Substitutions in a nanobody designed against thioredoxin

The target was thioredoxin from Veillonellaceae: MSAIIDVTSANFKEVVATNDKVTVVDFWAPWCGYCVRMMPVYDELAAALGDKVTLTKVNTDEQPELAQFFKIEILPTFAIFKNGEIVDRKIGFIPLEELKAAVEAHL

The starting nanobody, numbered sequentially along its chain, was: EVQLVESGGGVVQPGRSLRLSCAASGFTISSYNMHWVRQAPGKGLEWIGNIETDGETFYNPSLKSLVTISRDDSTNTLYLQMNSLRAEDTAIYYCARELAPPGRNYRRLAYWGKGTLVTVSS

In silico complex, binder last:
């Protein structure tokens, strides 16, 4: 599945916090060039992992409360959730194989 | 003193092209990754693209082929070529420099020009 779900404070609990699958949250912003440059890589990750994971993104300009709660200080940050908790973070512009390996380590 | 001065904005008809300039002073433009960012009325900032120190360019996919970034090292000037302009391209356009030369950094655009207004009026 190639869909990446937009997460807000309103749906965070349903989509991320209570999700039985490993769930990735891409914290990004429209002004963040490296965030935008990572979007094709994240699309490839979605295609590669399919239904094994839930891939999501949070626009930190629109959702500052979520960014503050998770102490997101650097964009992009890819937070990997398992059982409602962050189990890993990958920060910055990174290769697909690095991000994929980090996610697969928690499957 | 680091300064970035954008110019070339104005009112243009839809479908036309426009080239914006960013004159840099206080640093060598080819030593830093340089960016263009815009802000449409009532909207947040949107990244357009960047040119890296080696000359490689990267663009927001939403602006595909509509924009081209270039740099003239002899005049210390950054350019943004915009083609097939539409009403939604109305915005203030900023050039910006990263805080430090390329390397691991926190993606901070630390130095900004004052912006140049582009109005696309049908």
């Amino acid at each position: 599945m190639s869909a990446i779900i937009d997460v807000t404070s309103a749906n965070f609990k349903e989509v991320v916090a209570t999700n039985d699958k490993v769930t990735v949250v891409d914290f990004w912003a429209p002004w963040c060039g490296y965030c935008v440059r990572m979007m094709p890589v994240y699309d490839e990750l979605a295609a590669a992992l399919g239904d094994k994971v839930t891939l999501t993104k949070v626009n930190t300009d629109e959702q500052p409360e979520l960014a503050q709660f998770f102490k997101i200080e650097i964009l992009p940050t890819f937070a990997i959730f398992k059982n409602g908790e962050i189990v890993d973070r990958k920060i910055g512009f990174i290769p697909l194989e690095e991000l994929k390996a980090a996610v697969e380590a928690h499957l | 003193e680091v300064q970035l001065v954008e110019s070339g904005g104005g009112v243009v008809q839809p479908g036309r092209s426009l080239r914006l300039s960013c004159a840099a002073s206080g640093f060598t433009i080819s030593s830093y990754n340089m960016h263009w960012v815009r802000q449409a009325p009532g909207k947040g900032l949107e990244w357009i693209g960047n040119i890296e120190t080696d000359g490689e360019t990267f663009y927001n996919p939403s602006l595909k082929s509509l924009v081209t970034i270039s740099r003239d090292d002899s005049t210390n000037t950054l350019y943004l070529q915009m083609n097939s302009l539409r009403a939604e391209d109305t915005a203030i356009y900023y050039c910006a420099r990263e805080l430090a030369p390329p390397g691991r950094n926190y993606r901070r655009l630390a130095y900004w020009g004052k912006g140049t207004l582009v109005t696309v009026s049908s």

All structures and effects on binding here were computed rather than measured, so treat them as plausible guesses.

The first mutant put serine in place of Asp54 in CDR2 and glycine in place of Arg107 in CDR3. It ranked better than the start and became the best design so far. Position 54 had no steady target contact before or after. Arg107 had rested against the target's Tyr34, which glycine only grazed, while the binder's Tyr106 gained contact with target Gly92. Removing a long side chain may have let the loop settle differently, but neither substitution was tested alone.

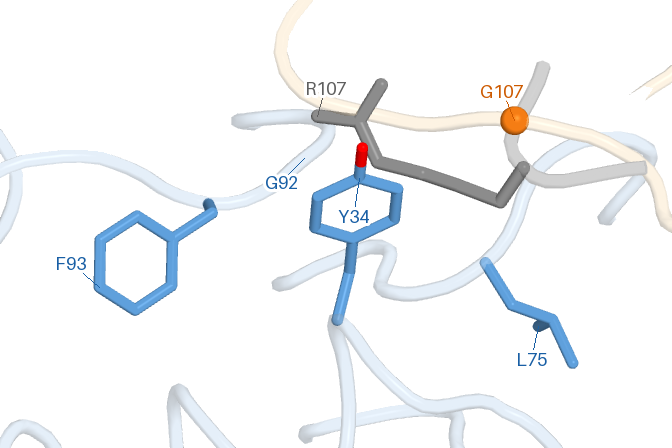
Glycine in place of Arg107, with the old side chain in gray, the new residue in orange, and target Tyr34, Leu75, Gly92 and Phe93 in blue. Throughout, dashed lines are the polar contacts of just the one model drawn; the discussion ignores those that don't recur across predictions.

With threonine in place of Glu52 and isoleucine in place of Phe58, both in CDR2, the next mutant ranked far worse than the best design so far. Both original residues had engaged the target's Arg37, the glutamate through a salt bridge and the phenylalanine by lying against it. No reliable binding pose emerged, perhaps because the arginine lost its charged and aromatic partners together.

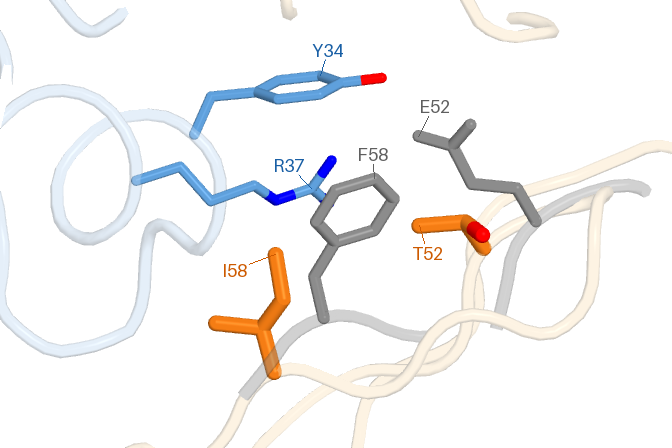
Isoleucine in place of Phe58 and threonine in place of Glu52, with target Tyr34 and Arg37.

Alanine in place of Glu52, paired with serine in place of Tyr106 in CDR3, was predicted to be strongly deleterious. Alanine cannot form the salt bridge to target Arg37, and serine is too small to span target Ile74, Ile91 and Gly92 as the tyrosine had. Either loss could have been responsible, and the complex was too uncertain to show new contacts.

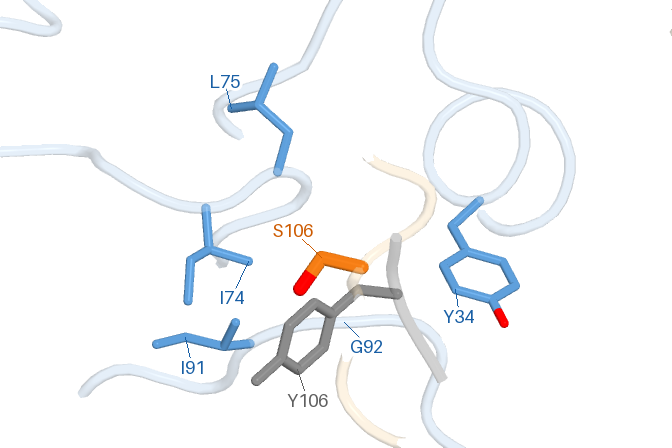
Serine in place of Tyr106, with target Tyr34, Ile74, Leu75, Ile91 and Gly92.

A mutant carrying aspartate in place of Phe58 and tryptophan in place of Gly107 ranked far worse, and it could not be placed on the target with confidence. It removed the ring beside target Arg37 and put the largest side chain where glycine had just brushed target Tyr34. Lost packing and crowding were both plausible causes.

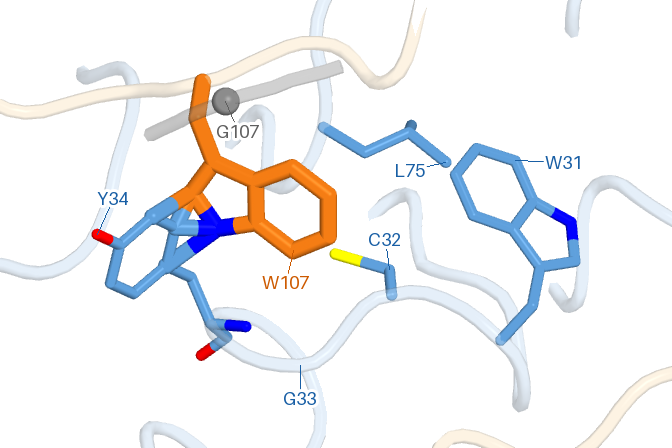
Tryptophan in place of Gly107, with target Trp31, Cys32, Gly33, Tyr34 and Leu75.

Glutamate in place of Arg108 in CDR3 was predicted to be beneficial and was carried forward alongside Ser54 and Gly107. Neither side chain made a lasting contact with the target, so contacts did not explain the gain. The charge reversal might have acted on loop shape or through longer-range electrostatics.

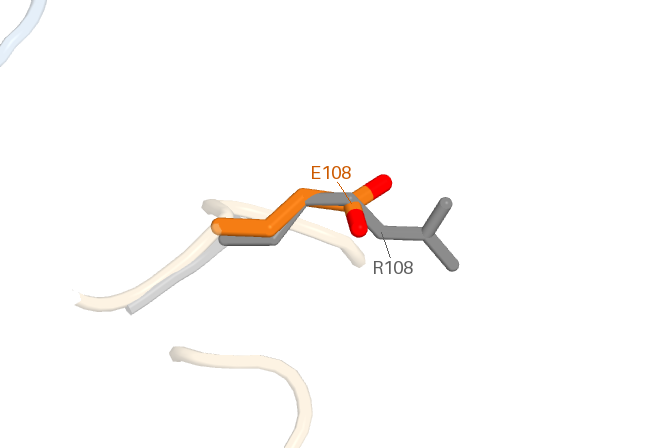
Glutamate in place of Arg108, with no target residue close enough to draw.

Next came tyrosine in place of Ala100 and alanine in place of Gly107, both in CDR3. The pair ranked better and joined the best design so far. Position 100 still had no consistent target contact, whereas Ala107 now sat against target Tyr34. The binder's Asn33 and Glu98 lost their hydrogen bonds to that tyrosine, and its Tyr106 lost contact with target Ile91. A methyl group against an aromatic ring was a plausible source of the gain, although an indirect effect of Tyr100 could not be excluded.

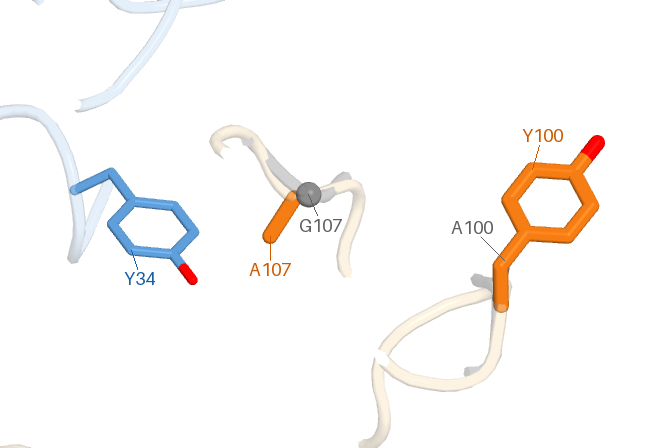
Alanine in place of Gly107 and tyrosine in place of Ala100, with target Tyr34.

On that background, glutamate in place of Tyr106 ranked far worse. It still reached target Ile74, but a carboxylate is a poor partner for a hydrocarbon side chain. The neighboring binder residue, Asn105, also lost its packing against target Gly92 and Phe93 and a hydrogen bond to the Phe93 backbone. Hydrogen bonds gained with target Tyr34 and Arg37 evidently did not compensate.

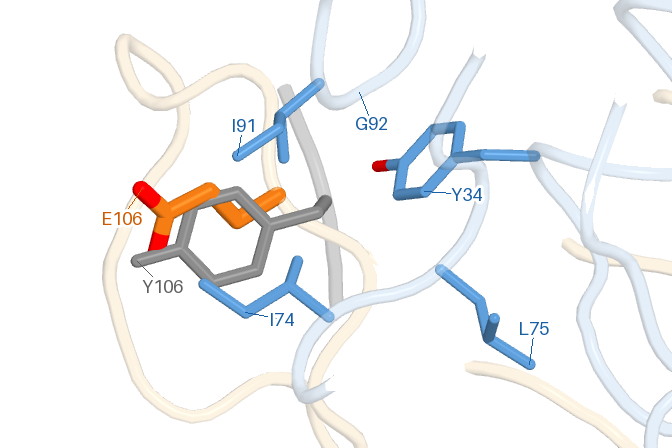
Glutamate in place of Tyr106, with target Tyr34, Ile74, Leu75, Ile91 and Gly92.

Methionine in place of Tyr106 was predicted to be strongly deleterious. Contact with target Ile74 survived and the hydrogen bonds to target Tyr34 returned, yet the binder's Asn105 again lost contact with target Gly92 and a hydrogen bond to Phe93. Hydrophobicity alone therefore seemed insufficient. The rigid tyrosine ring may have helped hold its neighbor against the target's loop.

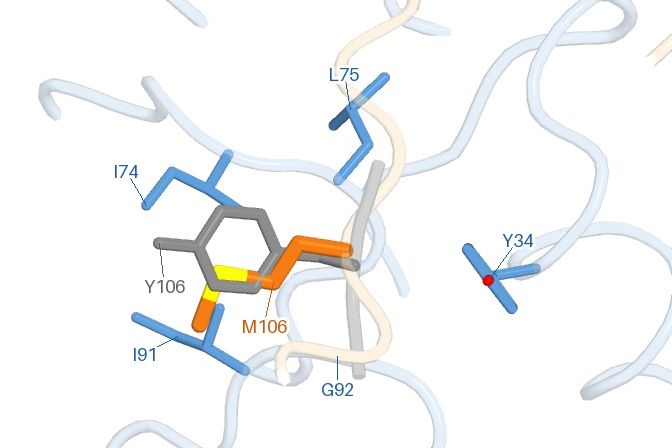
Methionine in place of Tyr106, with target Tyr34, Ile74, Leu75, Ile91 and Gly92.

Combining isoleucine in place of Phe58 with valine in place of Leu109 in CDR3 gave a far worse ranking. Isoleucine still lay against target Arg37, but the shorter valine lost leucine's light touch on target Trp31. The binder's Ala107 traded target Tyr34 for Cys32 and a backbone hydrogen bond with Leu75. This suggested a shift in CDR3, though the cost could not be assigned to either substitution.

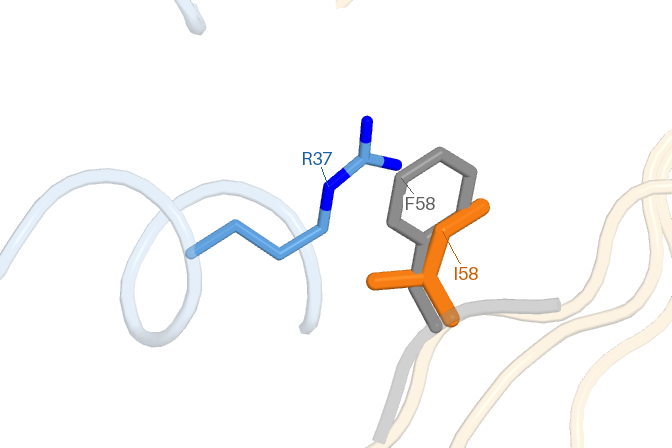
Isoleucine in place of Phe58, with target Arg37.

Aspartate in place of Phe58, this time alone, ranked far worse. The contacts did not explain it: aspartate stayed against target Arg37 and added a salt bridge, while the binder's Asn60 gained contact with target Val36. Since the binder's Glu52 already paired with that arginine, a second acid may have offered less than a broad ring did, while being costlier to remove from water.

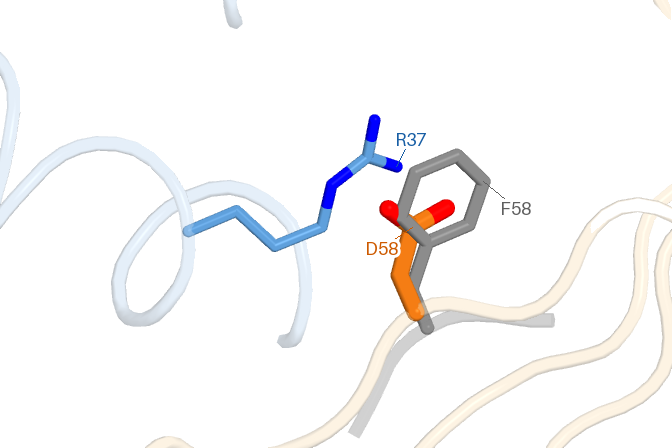
Aspartate in place of Phe58, with target Arg37.

The mutant with aspartate in place of Glu52 and glycine in place of Asn105 in CDR3 was predicted to be strongly deleterious. Aspartate kept the charge but lost the salt bridge to target Arg37, probably because it is one carbon shorter. Asn105 had hydrogen bonded to the backbone of target Ile91 and Phe93 and nestled against Gly92 and Phe93. Glycine retained only the backbone-to-backbone bond with Phe93, so two separate patches lost contacts at once.

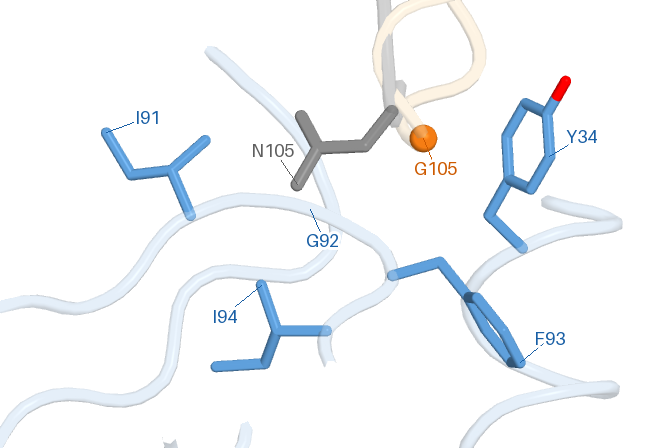
Glycine in place of Asn105, with target Tyr34, Ile91, Gly92, Phe93 and Ile94.

Valines in place of both Arg104 and Ala107 in CDR3 ranked far worse. Position 104 only skimmed target Tyr34 before and after, and Val107 kept its contact with Tyr34 while adding target Cys32. No lost contact accounted for the drop. Valine branches close to the backbone, which might have strained the loop at either position.

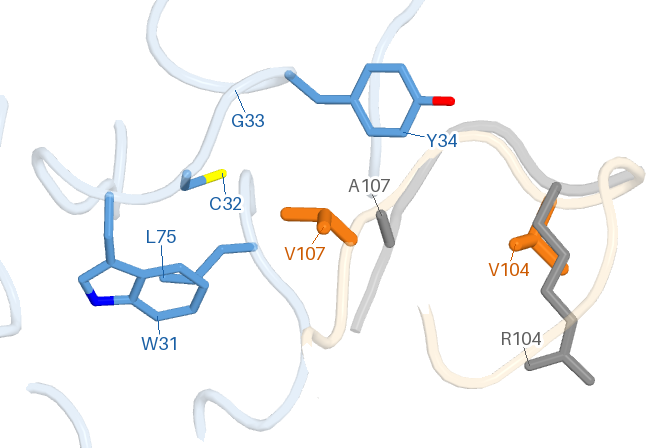
Valines in place of Ala107 and Arg104, with target Trp31, Cys32, Gly33, Tyr34 and Leu75.

Lysine in place of Tyr106 was predicted to be deleterious, though less so than glutamate or methionine. Its long chain reached target Ile91 as well as Ile74, which may have softened the loss. The binder's Asn105 nevertheless gave up hydrogen bonds to the backbone of target Ile91 and Phe93, along with its Gly92 contact, again suggesting that the tyrosine supported its neighbor.

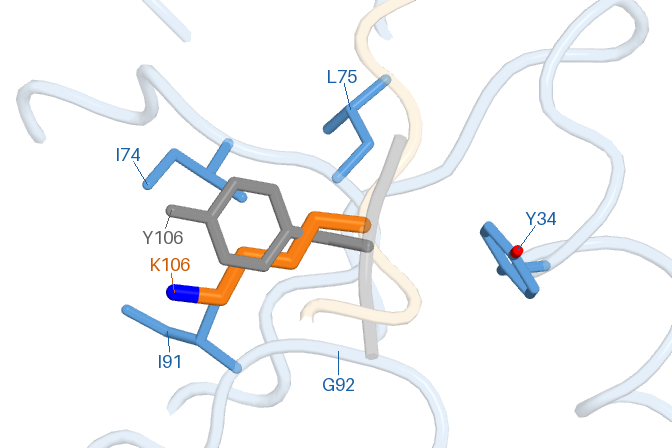
Lysine in place of Tyr106, with target Tyr34, Ile74, Leu75, Ile91 and Gly92.

Putting methionine in place of Glu52 and histidine in place of Tyr106 made the design rank far worse. The uncharged methionine lost the salt bridge to target Arg37 and had only glancing contact with target Tyr34, while histidine stayed against target Ile74. The missing salt bridge was the visible change, but the smaller, more polar ring could also have contributed.

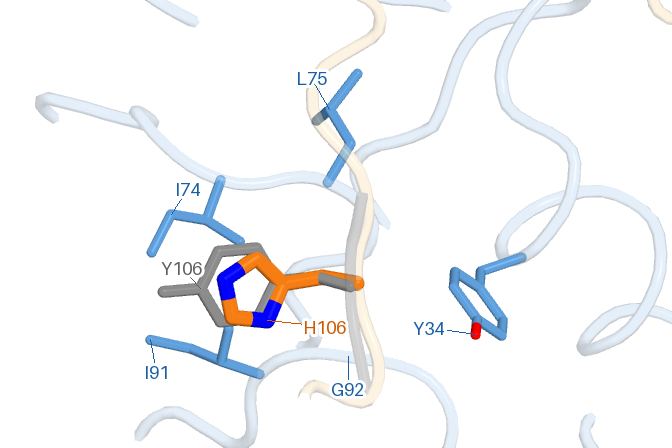
Histidine in place of Tyr106, with target Tyr34, Ile74, Leu75, Ile91 and Gly92.

Tyrosine in place of Arg104 ranked worse. Both residues made only marginal contact with target Tyr34, so the interface offered no clear explanation. Arginine may have mattered through its charge or its influence on the shape of CDR3.

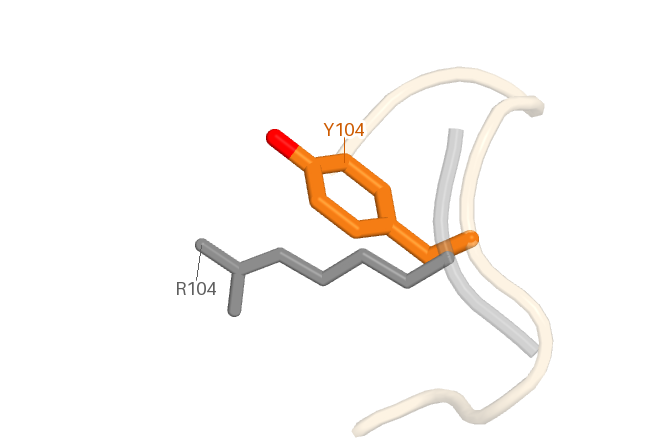
Tyrosine in place of Arg104, with no target residue close enough to draw.

Tryptophan in place of Phe58 together with glutamate in place of Asn105 was predicted to be strongly deleterious. The larger ring still met target Arg37. Glutamate kept the packing and backbone-to-backbone bond with target Phe93, but lost the other hydrogen bonds to that stretch and the contact with Gly92. Unlike asparagine's amide, a carboxylate cannot donate a hydrogen bond, which could explain part of the result. The tryptophan's own effect remained unknown.

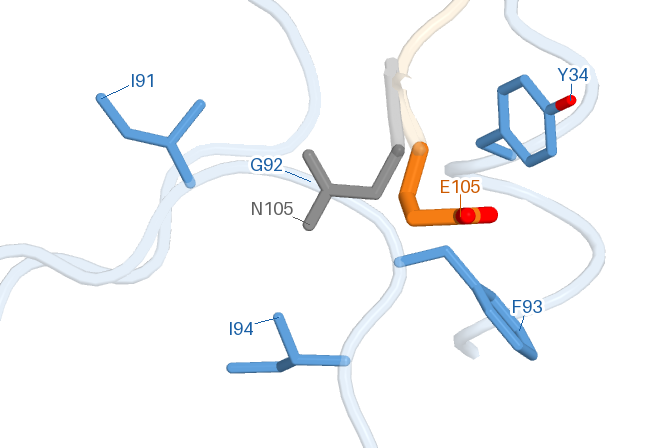
Glutamate in place of Asn105, with target Tyr34, Ile91, Gly92, Phe93 and Ile94.

With aspartate in place of Asn105 and glycine in place of Ala107, the design ranked worse. Aspartate is nearly the same shape as asparagine, yet it kept only a faint contact with target Gly92, consistent with a need for the neutral amide. Glycine also gave up most of the contact with target Tyr34, so both substitutions may have cost something.

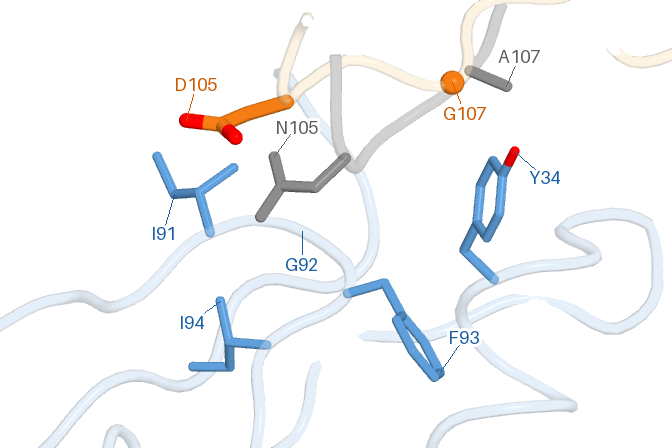
Aspartate in place of Asn105 and glycine in place of Ala107, with target Tyr34, Ile91, Gly92, Phe93 and Ile94.

A mutant with tyrosine in place of Asn105 and lysine in place of Tyr106 ranked far worse. Tyr105 found no stable partner, and Lys106 left target Ile74 and merely brushed Tyr34. Because lysine alone had kept the Ile74 contact, the bulky residue at 105 probably helped displace this part of the loop. Hydrogen bonds to target Tyr34 and Arg37 reappeared without rescuing the ranking.

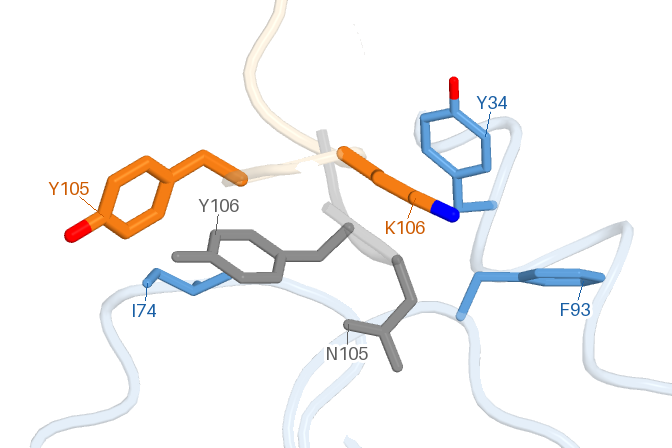
Tyrosine in place of Asn105 and lysine in place of Tyr106, with the old binder laid onto the new pose and target Tyr34, Ile74 and Phe93 drawn.

The best design overall was the sixth mutant, carrying Ser54, Tyr100, Ala107 and Glu108. It ranked far better than the start, and its interface was predicted with moderate confidence. Its sequence was: EVQLVESGGGVVQPGRSLRLSCAASGFTISSYNMHWVRQAPGKGLEWIGNIETSGETFYNPSLKSLVTISRDDSTNTLYLQMNSLRAEDTAIYYCARELYPPGRNYAELAYWGKGTLVTVSS

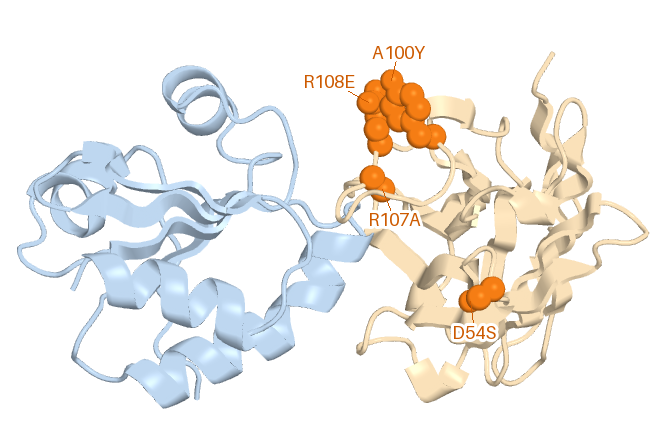
The whole final complex, with the target in pale blue, the binder in pale orange and the side chains that differ from the start as orange spheres.

Against this thioredoxin, the predictions favored a binder that met target Arg37 with both a long acidic side chain, Glu52, and an aromatic ring, Phe58. In CDR3 they favored a small neutral amide, Asn105, to hydrogen bond with the backbone of target Ile91 and Phe93, then Tyr106 against target Ile74, and a small residue, Ala107, against target Tyr34. Away from the close contacts, they preferred glutamate to arginine at binder position 108 and arginine to tyrosine at 104. The binder's large hydrophobic framework residues Leu45 and Trp47 covered the area around target Trp31, although neither was varied.

The predictions argued against exchanging the binder's rings at 58 and 106 for charged or flexible side chains, even for an extra salt bridge. They also disfavored shortening or neutralizing Glu52, replacing Asn105 and enlarging Ala107, though that evidence came only from paired substitutions. Keeping the binder's contacts along target Ile91 to Phe93 appeared to matter more than adding hydrogen bonds to target Tyr34, which repeatedly turned up in mutants that ranked worse.